Client: A lone histidine sits among the helical residues of this site on a ketosteroid isomerase-like protein from Bacteroidota. I have a 65-residue minibinder for it.

Target: MRTKKSFIAITLTVISLFHLSHSHAQSKSNLEEAKKDIAASNAVFHQSFFKNDSSIFINCYTDDACLMAPNSPMACGREGIANFFRAGYNAGARSGKLVTTEIYGDGIEFVTEVGWGQVFDKNGTLIDEAKYLVLWKKTAKGWKMYRDSFSSNWRPK

Starting binder: MIKIDNLIPYPSEVEVSTLEELKEELEKSGYTVLKAAKLGDNEYVIAMEDEDDNIVTGYFKLKEK

Consultant: That is the target's His46, and the site also spans a neighbouring strand. Every structure and binding effect we discuss is computed, not measured.

Client: In the first trial, does mutating the binder's leucine 39 to serine outperform the start?

Consultant: No, they are predicted to bind alike. Leucine rests against the target's Gln47, while serine finds no steady partner, so that contact seems dispensable. The start remains the current lead.

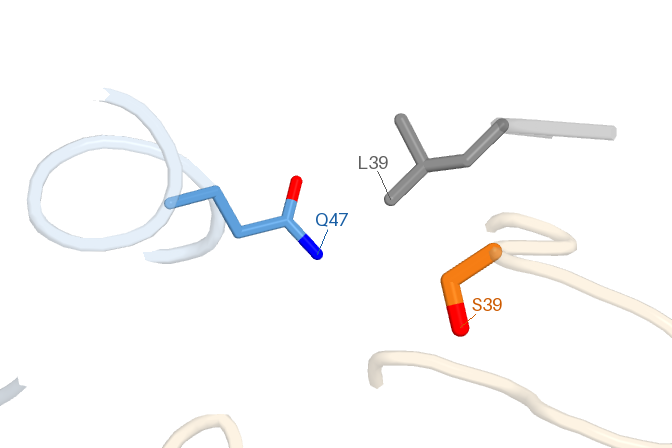
Leucine 39 to serine near the target's Gln47, with old side chains gray, new ones orange and target residues blue. Here and below, any dashes link polar atoms that lie close in one sampled model; the text follows the consensus of the predictions, so the two can differ.

Client: How would you classify lysine 35 to arginine?

Consultant: Strongly enhancing, by prediction, and it becomes the current lead. On the binder's first strand, lysine forms a salt bridge with the target's Asp37 and touches Ala40. Arginine keeps both, adds a bridge to Glu33 and lies against Lys36. Its broad charged tip probably spans the acids well enough to outweigh that nearby positive charge.

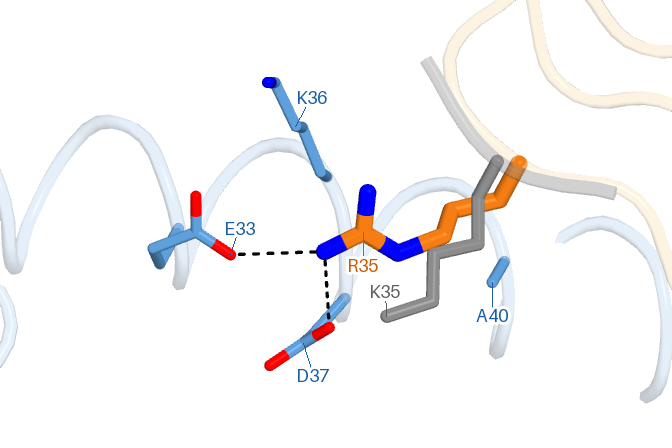
Lysine 35 to arginine with the target's Glu33, Lys36, Asp37 and Ala40.

Client: Can threonine 57 to glutamine out-bind the current lead?

Consultant: No, it ties in the prediction and is set aside. Both side chains touch the target's Ala43 from the binder's third strand. Glutamine adds a hydrogen bond to the target's Leu98 backbone, without evident benefit.

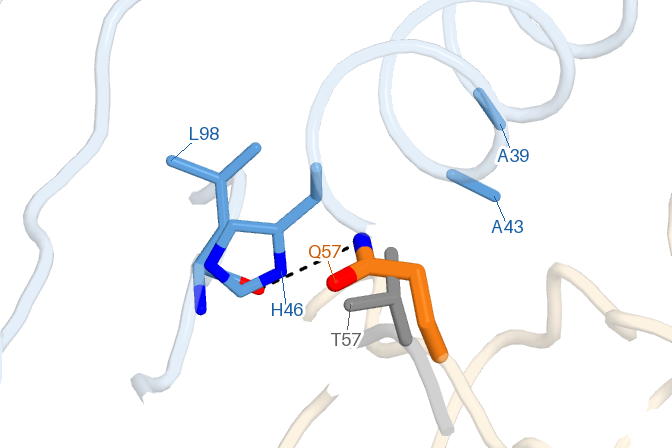
Threonine 57 to glutamine near the target's Ala43 and Leu98.

Client: Aspartate 5 to glutamate with threonine 57 to isoleucine: worth it?

Consultant: Probably not; predicted binding falls sharply. Aspartate grazes the target's Lys97 and threonine touches Ala43, but the variant has no reliable placement, so I cannot apportion blame.

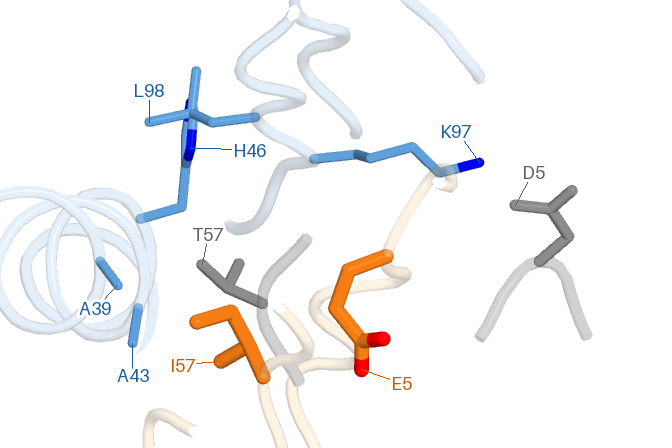
Aspartate 5 to glutamate and threonine 57 to isoleucine, with the target's Ala43 and Lys97.

Client: Does alanine 37 to valine with valine 45 to alanine outperform the current lead?

Consultant: Yes, in the model, and both carry forward. Position 37 gains a hydrophobic contact with the target's Val44, while the smaller 45 keeps Ala43 and releases Gln47. Shifting bulk between neighbouring strands may fit the helix better, though neither mutation is isolated.

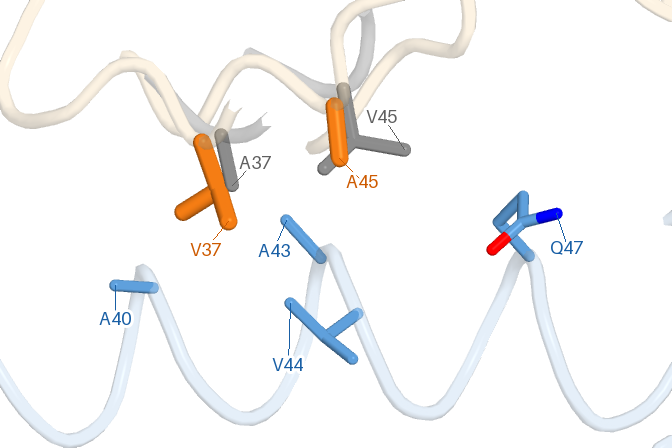
Alanine 37 to valine and valine 45 to alanine, facing the target's Ala43, Val44 and Gln47.

Client: How do you rate arginine 35 to lysine with threonine 57 to histidine?

Consultant: Detrimental to predicted affinity. Lysine loses the bridges to the target's Glu33 and Asp37. Histidine touches the target's Leu98 but lacks the hydrogen bond threonine makes to His46 in the current lead. Either loss could matter.

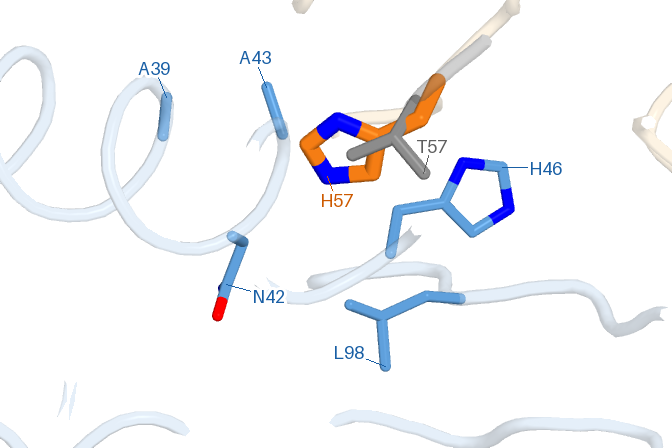
Threonine 57 to histidine near the target's Asn42, Ala43, His46 and Leu98.

Client: Can alanine 47 to valine out-bind the current lead?

Consultant: No, it is predicted to fall far short. Both touch the target's Ala39, but with valine the binder shifts and its Arg35 loses the target's Glu33. This second-strand position apparently has little spare room.

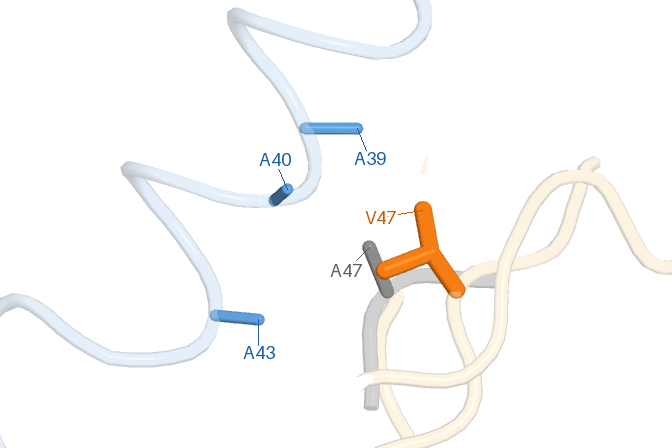
Alanine 47 to valine opposite the target's Ala39, Ala40 and Ala43.

Client: Is arginine 35 to leucine with alanine 47 to phenylalanine worthwhile?

Consultant: Probably not; a large loss is predicted, with no dependable pose. Leucine cannot form arginine's salt bridges, and phenylalanine may crowd the target's Ala39, but their effects are inseparable here.

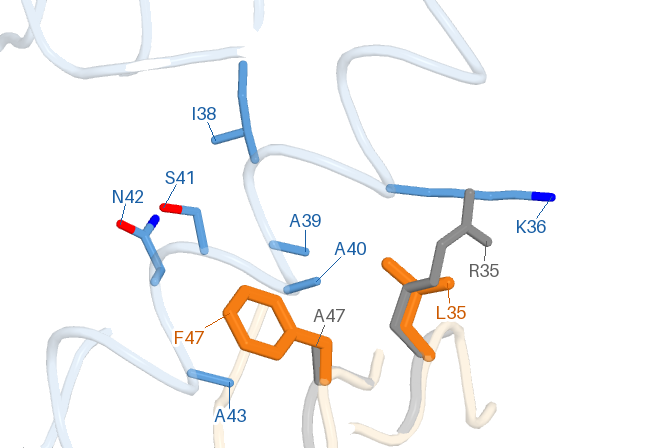
Arginine 35 to leucine and alanine 47 to phenylalanine, laid onto the earlier pose near the target's Lys36, Ala39 and Ala43.

Client: Does asparagine 6 to aspartate with arginine 35 to lysine outperform the current lead?

Consultant: No, it underperforms in the prediction. In the binder's loop, aspartate turns a glancing contact with the target's Lys97 into a salt bridge. Lysine again loses the target's Glu33 and Asp37, which probably costs more.

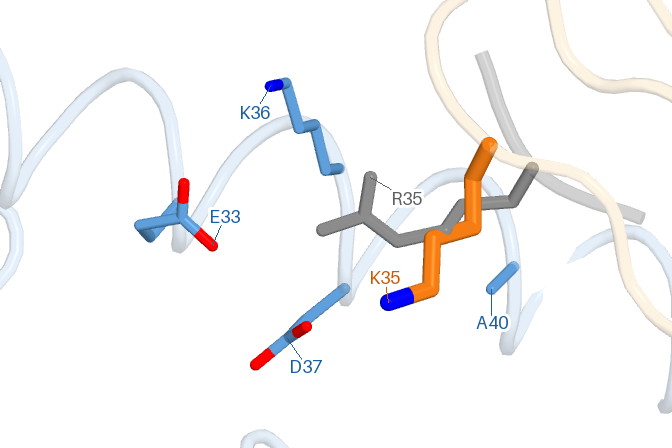
Arginine 35 to lysine with the target's Glu33, Lys36, Asp37 and Ala40.

Client: How would you class arginine 35 to glutamate with glutamate 43 to aspartate?

Consultant: Detrimental, as modelled. Glutamate 35 still touches the target's Lys36 and Ala40 but cannot pair with its acids. The shorter aspartate 43 loses a salt bridge to the target's Lys51. Both may contribute.

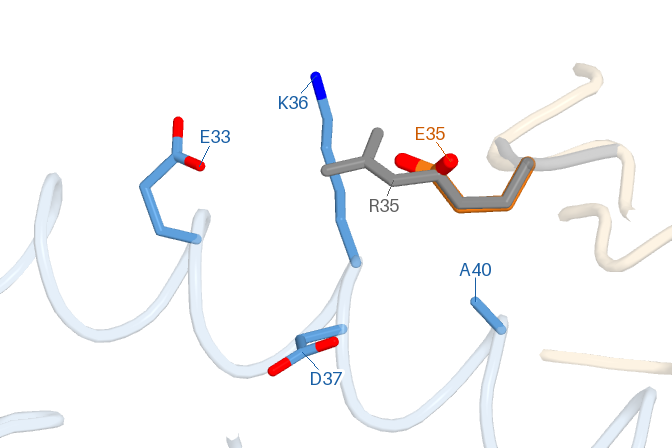
Arginine 35 to glutamate near the target's Glu33, Lys36 and Asp37.

Client: Can tyrosine 10 to arginine with isoleucine 55 to phenylalanine bind better?

Consultant: No, predicted binding falls well short. Position 10 trades the target's Ser95 for Phe50. Phenylalanine reaches the target's Ile103 but loses Ala39 and the backbone hydrogen bond to Thr100, and the binder's Glu49 parts from the target's Lys35. The ring may disrupt strand pairing, though it is not tested alone.

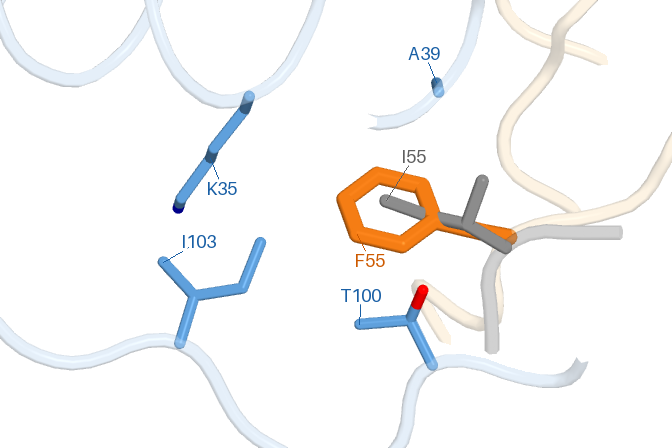
Isoleucine 55 to phenylalanine among the target's Lys35, Ala39, Thr100 and Ile103.

Client: Arginine 35 to lysine with valine 56 to leucine: worth it?

Consultant: Probably not; binding is expected to fall. Arginine's bridges disappear, and leucine only brushes the target's Val99, where valine sits firmly. Either could be responsible.

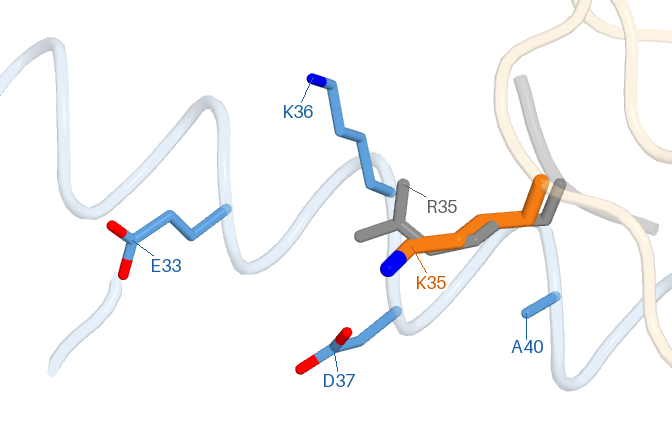
Arginine 35 to lysine beside the target's Glu33 and Asp37.

Client: Does leucine 7 to alanine with threonine 57 to glutamine outperform the current lead?

Consultant: Yes, by prediction, and both carry forward. Leucine only skims the target's Ser95, whereas alanine nestles against Gly96, Lys97 and Phe120, forming a backbone hydrogen bond with Gly96. Glutamine bonds to the target's Leu98 backbone, and the binder's Tyr59 gains a hydrogen bond to the target's His46. Glutamine's earlier tie hints that alanine matters, but that was on a different background.

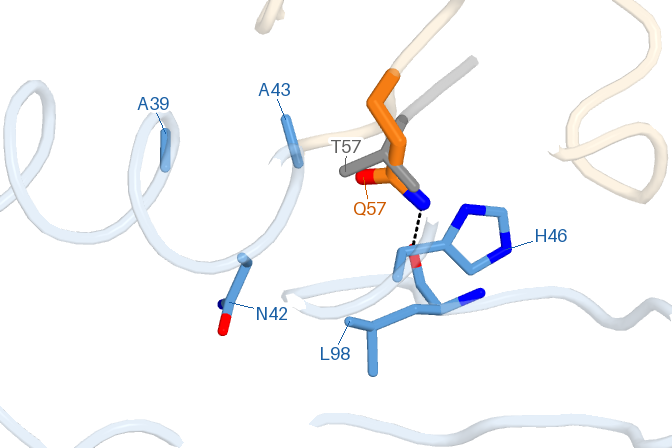
Threonine 57 to glutamine with the target's Ala43, His46 and Leu98.

Client: How would you classify leucine 34 to alanine?

Consultant: Detrimental, in the model. Both touch the target's Lys36, yet the binder's Gln57 and Tyr59 stop pressing against the target's His46. Leucine may steady the binder's seating; the local contacts do not explain it.

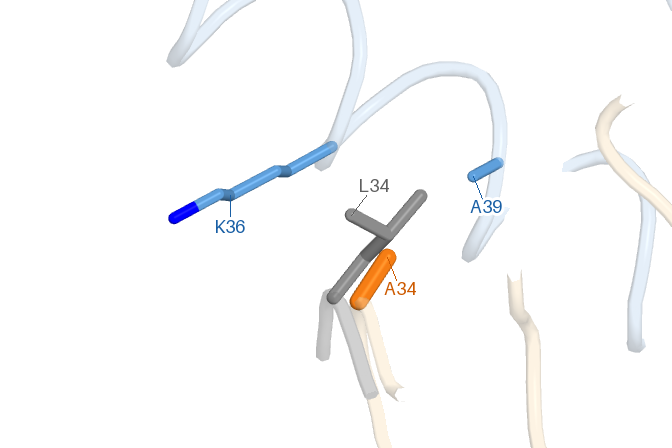
Leucine 34 to alanine near the target's Lys36 and Ala39.

Client: Can alanine 7 to asparagine with glutamine 57 to histidine out-bind the current lead?

Consultant: No, it is predicted to fall short. Asparagine bonds to the target's Ser95, leaving the Gly96 backbone to the binder's Ile8. Histidine swaps the target's Leu98 backbone for that of Ala39, and the binder's Tyr59 loses the target's His46. The replacement contacts apparently do not compensate.

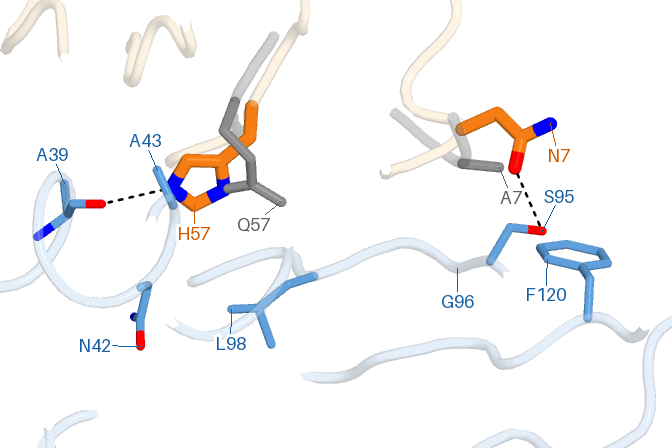
Alanine 7 to asparagine and glutamine 57 to histidine, with the target's Ala39, Ser95, Gly96 and Leu98.

Client: Is asparagine 6 to valine with alanine 7 to tyrosine worthwhile?

Consultant: Probably not; weaker binding is predicted. Both positions lose their steady contacts along the target's Gly96 to Leu98, and the binder's Pro9 leaves the target's Phe50 and Ser95. Tyrosine may be too bulky, though valine could contribute.

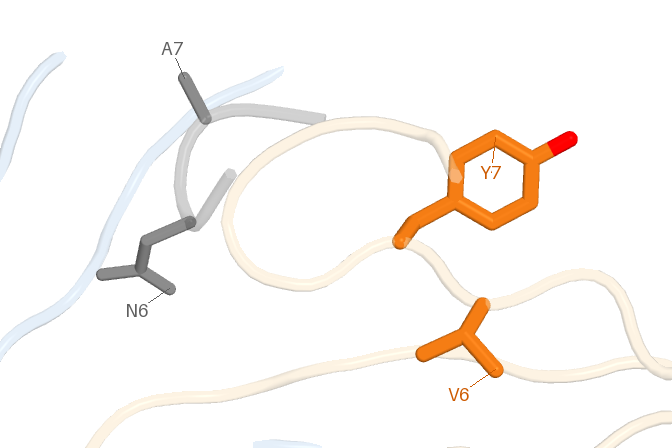
Asparagine 6 to valine and alanine 7 to tyrosine, with the old binder laid onto the new pose and no target residue near enough to draw.

Client: Does isoleucine 4 to valine with asparagine 6 to threonine outperform the current lead?

Consultant: Yes, it is predicted to, and both are kept. Position 4 has no steady contact either way. Threonine gives up asparagine's hydrogen bonds to the target's His46 and Leu98, while the binder's Pro9 backbone gains one to the target's Gln47. These contacts do not clearly explain the gain.

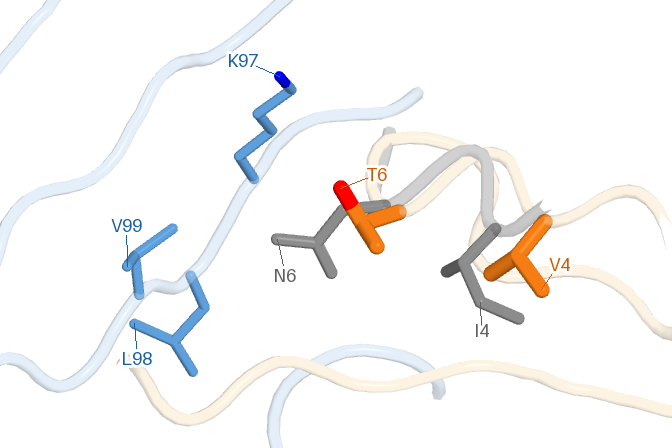
Isoleucine 4 to valine and asparagine 6 to threonine near the target's Lys97, Leu98 and Val99.

Client: How do you rate glutamate 49 to tryptophan?

Consultant: Strongly detrimental to predicted affinity. Tryptophan touches the target's Lys35 but cannot replace glutamate's salt bridge to it, and the binder's Ala7 loses the target's Gly96 and Lys97. New contacts elsewhere apparently do not offset this.

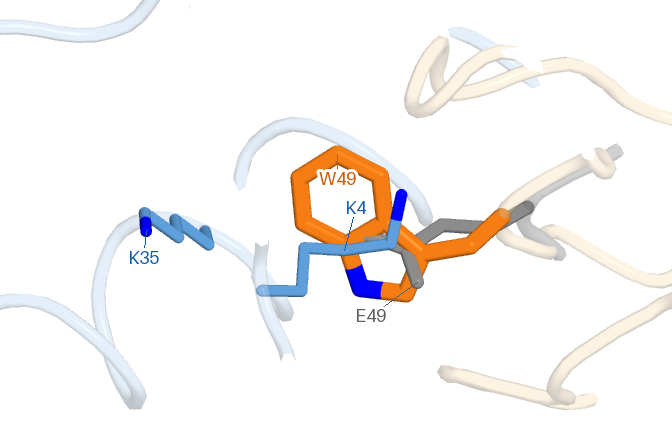
Glutamate 49 to tryptophan near the target's Lys4 and Lys35.

Client: Which design is best overall?

Consultant: The current lead, with Val4, Thr6, Ala7, Arg35, Val37, Ala45 and Gln57. It has a confidently modelled interface and far better predicted binding than the start.

Final binder: MIKVDTAIPYPSEVEVSTLEELKEELEKSGYTVLRAVKLGDNEYAIAMEDEDDNIVQGYFKLKEK

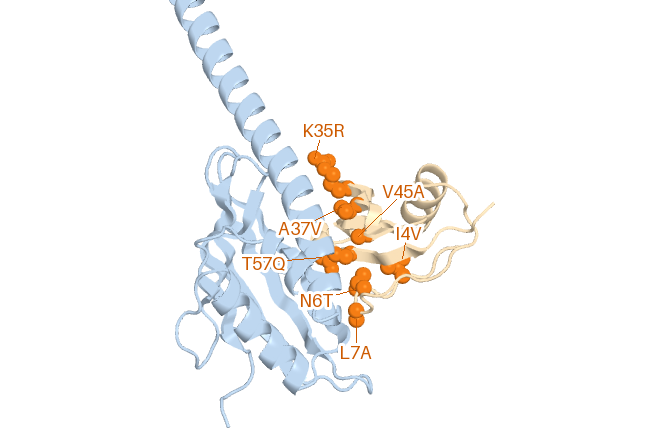
The final complex, with the target pale blue, the binder pale orange and the changed side chains as orange spheres.

Client: So what does this target want?

Consultant: The predictions most clearly favor binder Arg35 spanning the target's Glu33 and Asp37, binder Glu49 paired with the target's Lys35, and a small Ala47 opposite the target's Ala39. They also favor keeping the binder's Leu34.

With evidence from paired mutations, they favor binder Ala7 against the target's Gly96, Val37 against Val44, and Ile55 and Val56 along Thr100 and Val99. The binder's Gln57 and Tyr59 supply polar contacts around the target's His46, although glutamine alone gives no predicted gain.

They argue against replacing the arginine or that glutamate, enlarging position 47 and, less certainly, adding bulk at 7 or 55. An extra hydrogen bond or salt bridge does not by itself ensure better predicted binding.